A tyrosine on a helix of the bacterial UPF0102 protein ENM20_04105 marks this binding site, alongside strands that offer arginines and backbone hydrogen bonds. The binder is a nanobody. All structures and binding effects described here are computer predictions, not laboratory measurements.

Target: MSPKTSSFARGRDAEERAAEYLERLGYRIIGRNVRVGRLGEIDLVAYDGEVLVFIEVKARSSKRFGLPEDALTLRKQRRLLEVARAYLSLSGLEGIVCRFDVIALELGAQPPAIRLYRNAFGSEEAL

Starting nanobody: QVQLVETGGGLVQPGGSLRLSCTASGFTFPIVFMTWYRQAPGKQRELVAVIRIGDDKTNYTDSVRGRFTISRDNTKNMVYLQMNSLKPEDTAVYYCNVNMDGSWGQGTQVTVSS

The two are predicted to dock like this:
Amino acid sequence: MSPKTSSFARGRDAEERAAEYLERLGYRIIGRNVRVGRLGEIDLVAYDGEVLVFIEVKARSSKRFGLPEDALTLRKQRRLLEVARAYLSLSGLEGIVCRFDVIALELGAQPPAIRLYRNAFGSEEAL
Amino acid sequence: QVQLVETGGGLVQPGGSLRLSCTASGFTFPIVFMTWYRQAPGKQRELVAVIRIGDDKTNYTDSVRGRFTISRDNTKNMVYLQMNSLKPEDTAVYYCNVNMDGSWGQGTQVTVSS
């Protein structure tokens, strides 16, 4: 364990591990730290088959996984929806089927503990 | 490592034109679309134009629609931005990008001054 790892540095390590995990599941990562104007950032954008997936990565130092700690607040969910809509509009991908996933990682675990929550909020649908 | 190299910036008068070029290399992921962004001093980087790989469908932010044209050549790793009817508010550092990814080059300065 790095004794000087900041939450920012741990967030980047978690995103790298999340991307590797998702690729092993067959996701095709197409963007990392995707930012749309002043609206915010999406940690990962990927295809799962033909579905475009917006992914939030949550890093933890606790070994416990559970819905309250792994869930996104309603405020964050709304923020991610706004960013995703802007992404689709500006990229010309309106009407594509998309969804939101959350991936939670415990960085101190051996082996690393990873939980993927497919369709963590909303429904698989066109925005 | 992803490398993005932007060229073609410069100083022009209002109403003038510039053509920006971008070479992108070093990706380990498929390119789905390429974009231009810009960042004015003291402002956040904003998306300007996008071109989708495959069918070359384009889209633009409203402030440049009809004045700027994004294009690419037959290779998938080069993108251009033709900027016509330039206005002082177009002054910014311009960056190209692939897939709206978080990797960035140095950009190229465009200055529109009367």

Numbering runs sequentially along each chain, without an antibody scheme. Initially, the binder's Phe33, Leu47 and Met100 rest against the helix bearing target Tyr87, while Asn99, Asp101 and Gly102 in its CDR3 loop hydrogen-bond to the target's backbone.

## V50N and R52Y

What do V50N and R52Y do in CDR2, where Val50 grazes target Leu90 and Arg52 hydrogen-bonds to the backbone of target Gly92? Predicted affinity falls, and the starting design remains the running best. The variant has no reliable placement, perhaps because tyrosine cannot reproduce arginine's bond or asparagine suits a leucine neighbour poorly.

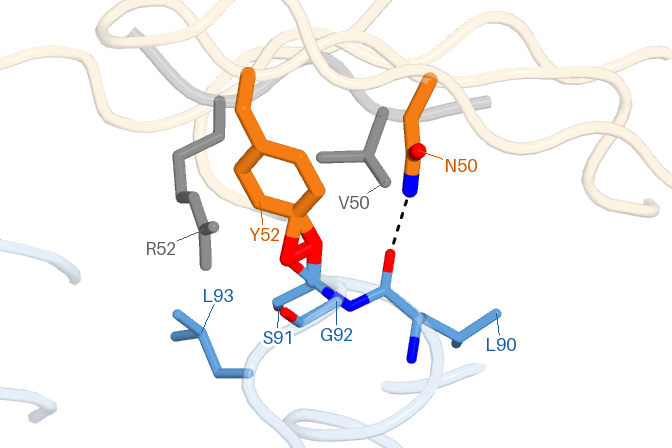
V50N and R52Y near target Leu90 and Gly92, with old side chains gray, new ones orange and target residues blue. The close-ups each come from a single predicted structure, whose polar contacts are dashed; the description keeps to bonds found in a majority of the models.

## F29R and P30D

In CDR1, Phe29 brushes target Ile29 and Ile30, and Pro30 brushes target Arg28 and Ile29. How do the charged replacements F29R and P30D fare? Predicted affinity rises, and both carry forward. Binder Asp30 forms a salt bridge with target Arg28, while Arg29 only skims target Ile29. The charge pairing is the likely reason, though neither replacement is tested alone.

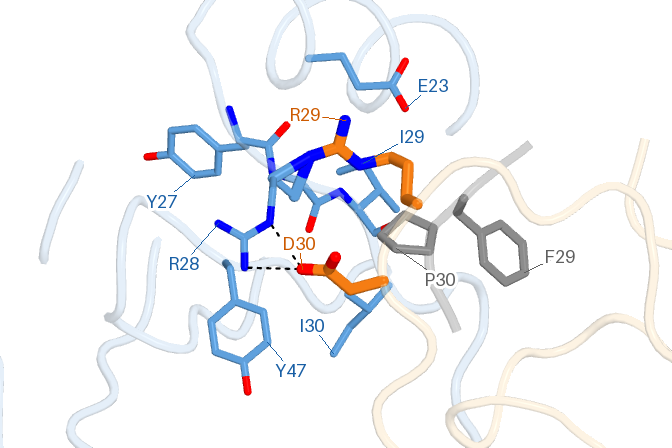
F29R and P30D beside target Arg28, Ile29 and Ile30.

## T28A and G54S

Do T28A and G54S matter, when neither binder Thr28 nor Gly54 steadily touches the target? The variant ranks lower than the running best and is dropped. The new residues make no lasting contact either, but binder Asp101 loses its packing against target Gly31, suggesting an indirect effect on loop shape.

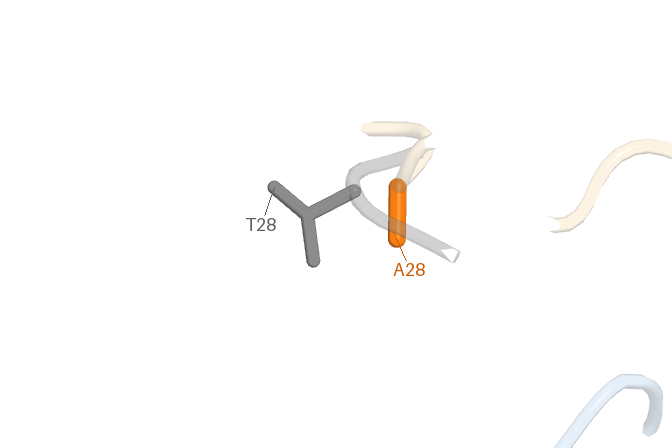
T28A, with no target residue close enough to draw.

## R29S and D101T

Binder Arg29 skims target Ile29, while Asp101 rests on target Gly31 and hydrogen-bonds to the backbone of target Arg32. What follows from R29S and D101T? Predicted affinity is far lower, and no dependable pose emerges. Asp101 has more contact to lose, making its replacement the likelier cause.

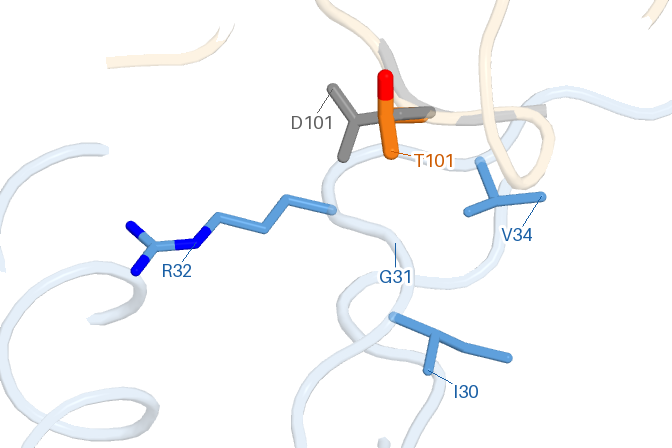
D101T, laid onto the earlier pose, near target Gly31 and Arg32.

## D30I and N99H

What about D30I and N99H, given that binder Asp30 pairs with target Arg28, and Asn99 touches target Ile30 and bonds to its backbone? The variant ranks far lower, with its position uncertain. Isoleucine cannot form a salt bridge, and histidine's ring may misalign the hydrogen bond.

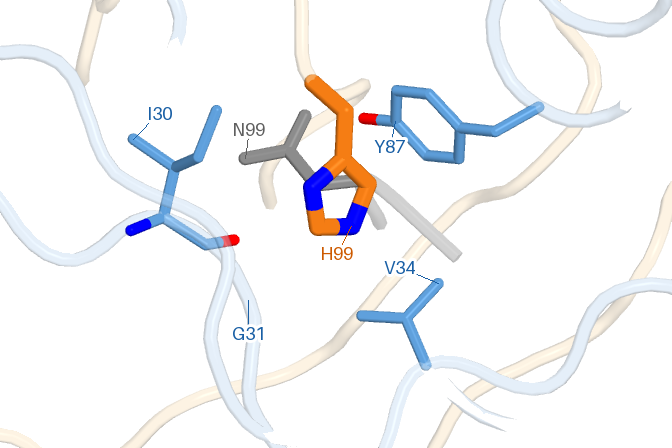
N99H near target Ile30 and Tyr87.

## R29F and N99F

R29F and N99F replace the binder's light touch on target Ile29 and its backbone bond to target Ile30. How do aromatic rings do here? Predicted affinity falls sharply, and the complex has no convincing arrangement. Phenylalanine's side chain cannot donate asparagine's hydrogen bond, which plausibly contributes.

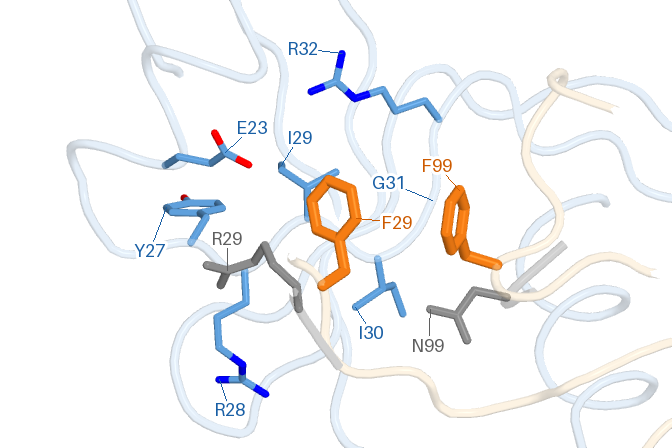
R29F and N99F, laid onto the earlier pose, near target Ile29 and Ile30.

## N99Y and D101N

Binder Asn99 and Asp101 hold the target's backbone at Ile30 and Arg32. What happens with N99Y and D101N, both still able to hydrogen-bond? Predicted affinity is much lower, without a trustworthy pose. Tyrosine may be too long, or the charge at binder position 101 may matter.

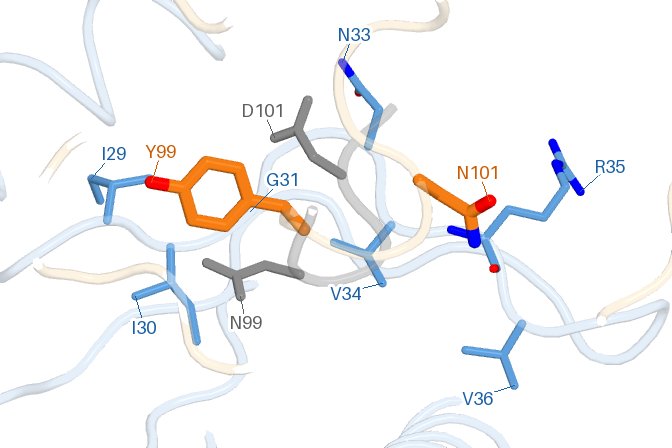
N99Y and D101N, laid onto the earlier pose, near target Ile30, Gly31 and Val34.

## R29Y and D101E

How does the binder respond to R29Y, beside target Ile29, and D101E, which lengthens the acid contacting target Gly31 and Arg32? It ranks far lower and cannot be placed confidently. Charge alone may not suffice at position 101, since backbone bonds demand precise reach, although R29Y could also contribute.

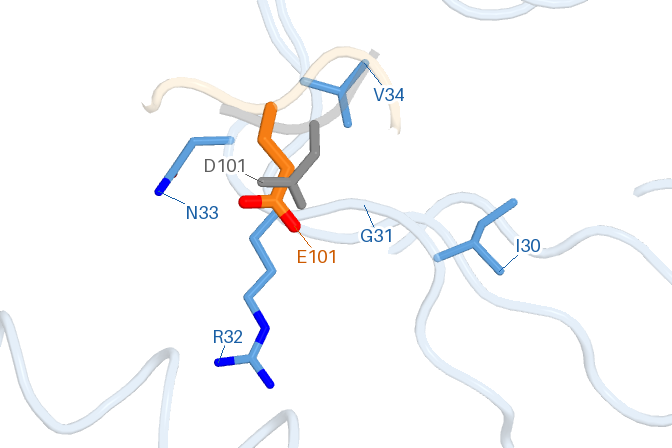
D101E beside target Gly31 and Arg32.

## R52Q and D101W

Binder Arg52 and Asp101 bond to the target's backbone at Gly92 and Arg32, respectively. Where do R52Q and D101W lead? Predicted affinity falls steeply, leaving the new contacts unresolved. Glutamine may lack arginine's reach, and tryptophan may crowd the strand.

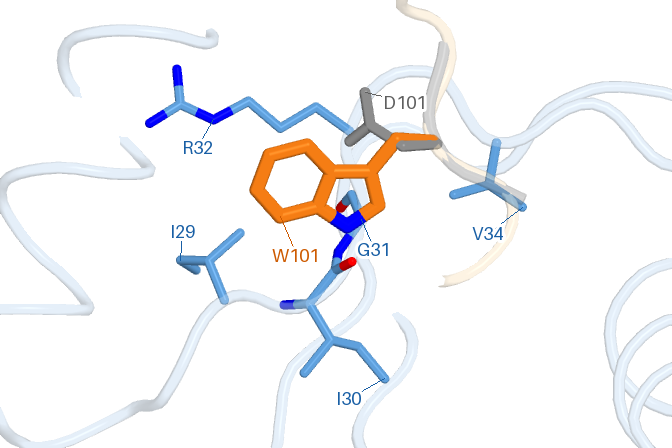
D101W, laid onto the earlier pose, near target Gly31 and Arg32.

## M100F and G102N

What comes of M100F and G102N, where binder Met100 nestles against target Tyr87 and Leu90, and Gly102 pairs backbone to backbone with target Arg32? This variant ranks much lower, with no clear docking. A rigid ring may fit worse than flexible methionine, or the backbone pairing may need glycine's freedom.

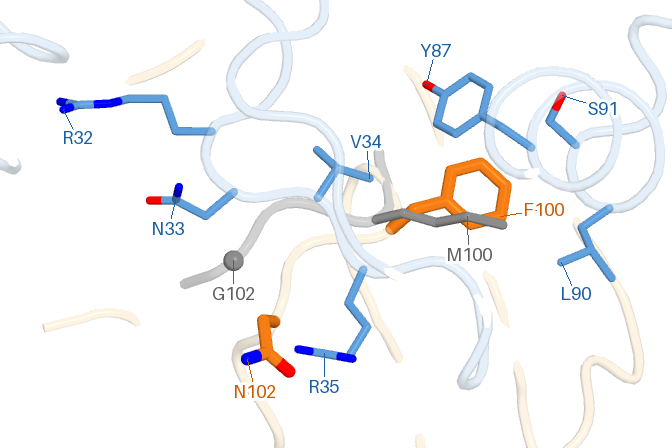
M100F and G102N near target Arg32, Tyr87 and Leu90.

## T28A and F33V

Binder Thr28 has no steady partner, whereas Phe33 lies against target Tyr87, Ser91 and Leu93. What does shrinking both, through T28A and F33V, do? Predicted affinity is higher, and this becomes the running best.

Ala28 still makes no steady contact, and Val33 keeps only target Ser91. Binder Met100 gains a backbone bond with target Arg35 and packing against target Val36. Binder Arg52 now leans on target Ser91 but loses its bond to Gly92, and binder Asp101 stops packing against target Gly31. The smaller valine may let CDR3 settle along the strand, though its effect is not isolated from T28A.

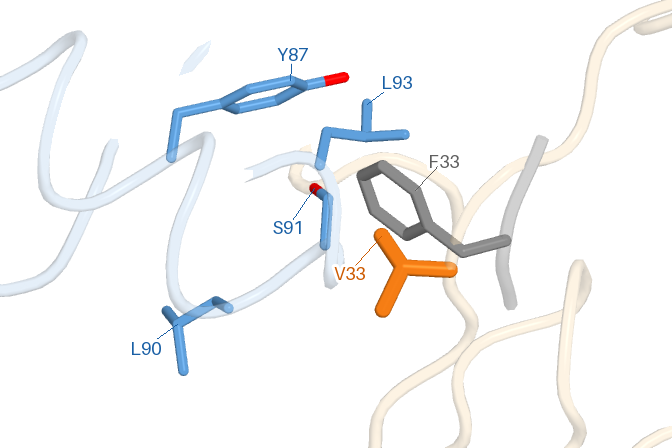
F33V facing target Tyr87, Ser91 and Leu93.

## I53A and D56G

Neither Ile53 nor Asp56 in CDR2 consistently contacts the target, so what do I53A and D56G change? Predicted affinity rises, and both join the running best. The new residues have no steady partners either, so the contacts do not explain the gain.

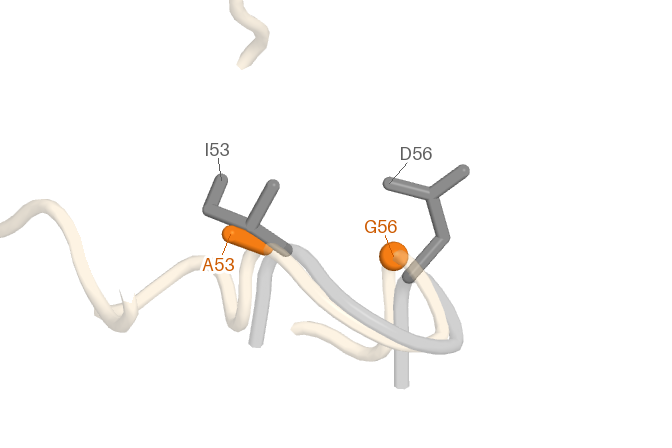
I53A and D56G, with no target residue near enough to show.

## D30W and R52L

Binder Asp30 pairs with target Arg28 and touches target Ile30, while Arg52 lies on target Ser91 and Gly92. How do the hydrophobic replacements D30W and R52L compare? The variant ranks far below the running best and lacks a credible pose. Removing the salt bridge is one probable cost, and shortening binder residue 52 may be another.

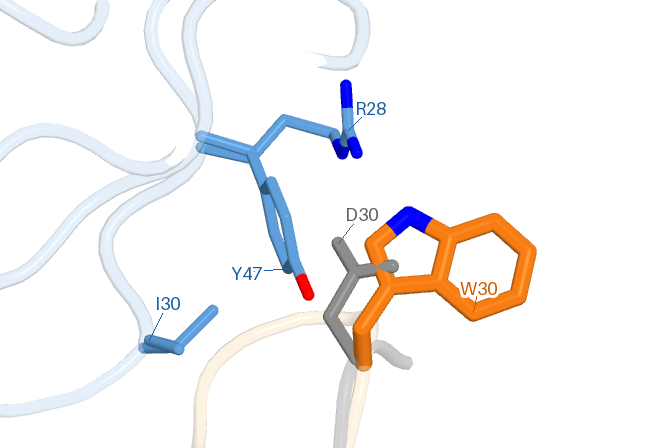
D30W, laid onto the earlier pose, near target Arg28, Ile30 and Tyr47.

## V32I and G102K

What do V32I and G102K bring, when binder Val32 sits against target Ile30 and Leu93, and Gly102 shares backbone bonds with target Arg32 and Asn33? Predicted affinity is far lower, and the binding geometry is uncertain. Lysine in place of glycine seems the greater disturbance, but isoleucine could also overfill a snug space.

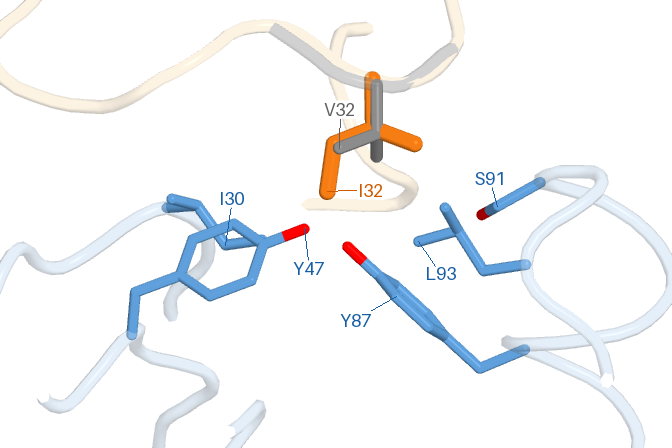
V32I, laid onto the earlier pose, near target Ile30, Tyr87 and Leu93.

## D30N and N99D

Binder Asp30 pairs with target Arg28, and Asn99 bonds to the backbone of target Ile30. What if D30N and N99D swap acid and amide? Predicted affinity falls a long way, with no reliable complex. Sizes hardly change, which points to chemistry: Asn30 lacks the charge for a salt bridge, and Asp99 lacks the amide's hydrogen-bond donor.

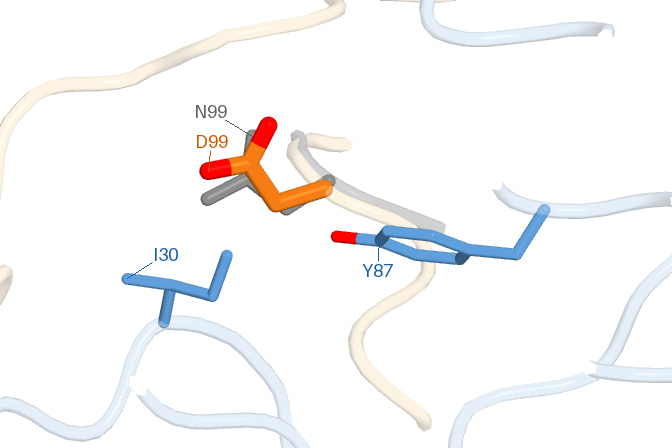
N99D near target Ile30 and Tyr87.

## R52L and D101Q

How do R52L and D101Q fare, replacing the arginine on target Ser91 and Gly92 and the aspartate bonded to target Arg32's backbone? The variant ranks far lower, and its placement is doubtful. Glutamine's extra length and missing charge may disrupt that bond, while leucine may suit the polar end of the helix poorly.

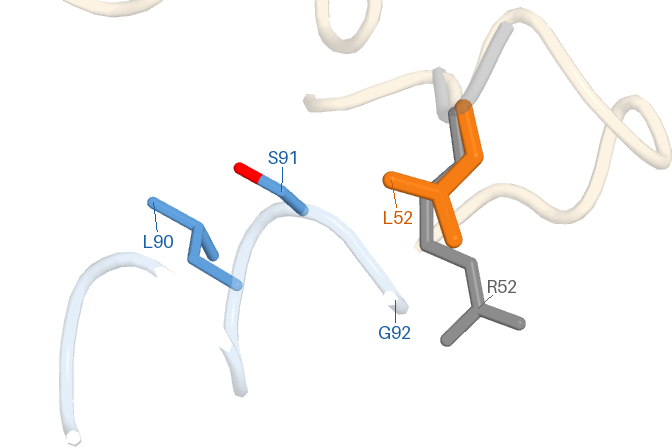
R52L, laid onto the earlier pose, near target Leu90, Ser91 and Gly92.

## What the predictions favor

The best design carries T28A, F29R, P30D, F33V, I53A and D56G. Its predicted affinity is far higher than the starting design's, and its interface is modelled with confidence.

Final nanobody: QVQLVETGGGLVQPGGSLRLSCTASGFARDIVVMTWYRQAPGKQRELVAVIRAGDGKTNYTDSVRGRFTISRDNTKNMVYLQMNSLKPEDTAVYYCNVNMDGSWGQGTQVTVSS

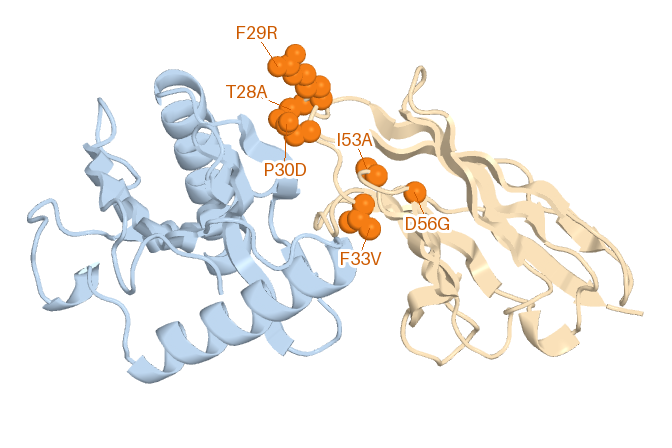
The final complex, with the target pale blue, the binder pale orange and side chains that differ from the start as orange spheres.

The predictions favor a CDR3 that follows the target's backbone. Binder Asn99 offers a small amide to target Ile30, Asp101 a short acid to target Arg32, and Gly102 its backbone to target Arg32 and Asn33. The binder's flexible Met100 links strand and helix, bonding to target Arg35's backbone and packing against target Val36, Tyr87 and Leu90.

Around that core, they favor an acid at binder position 30 for target Arg28, compact valines at 32 and 33, and the long Arg52 over target Ser91 and Gly92. Binder Val50 covers target Leu90, while framework Gln1 and Gln44 hydrogen-bond to target Arg32 and Arg38.

Because replacements come in pairs, each preference is an inference. Still, the predictions consistently argue against losing the binder's Asp30 or Arg52, and against adding bulk or altering charge at its positions 99 to 102.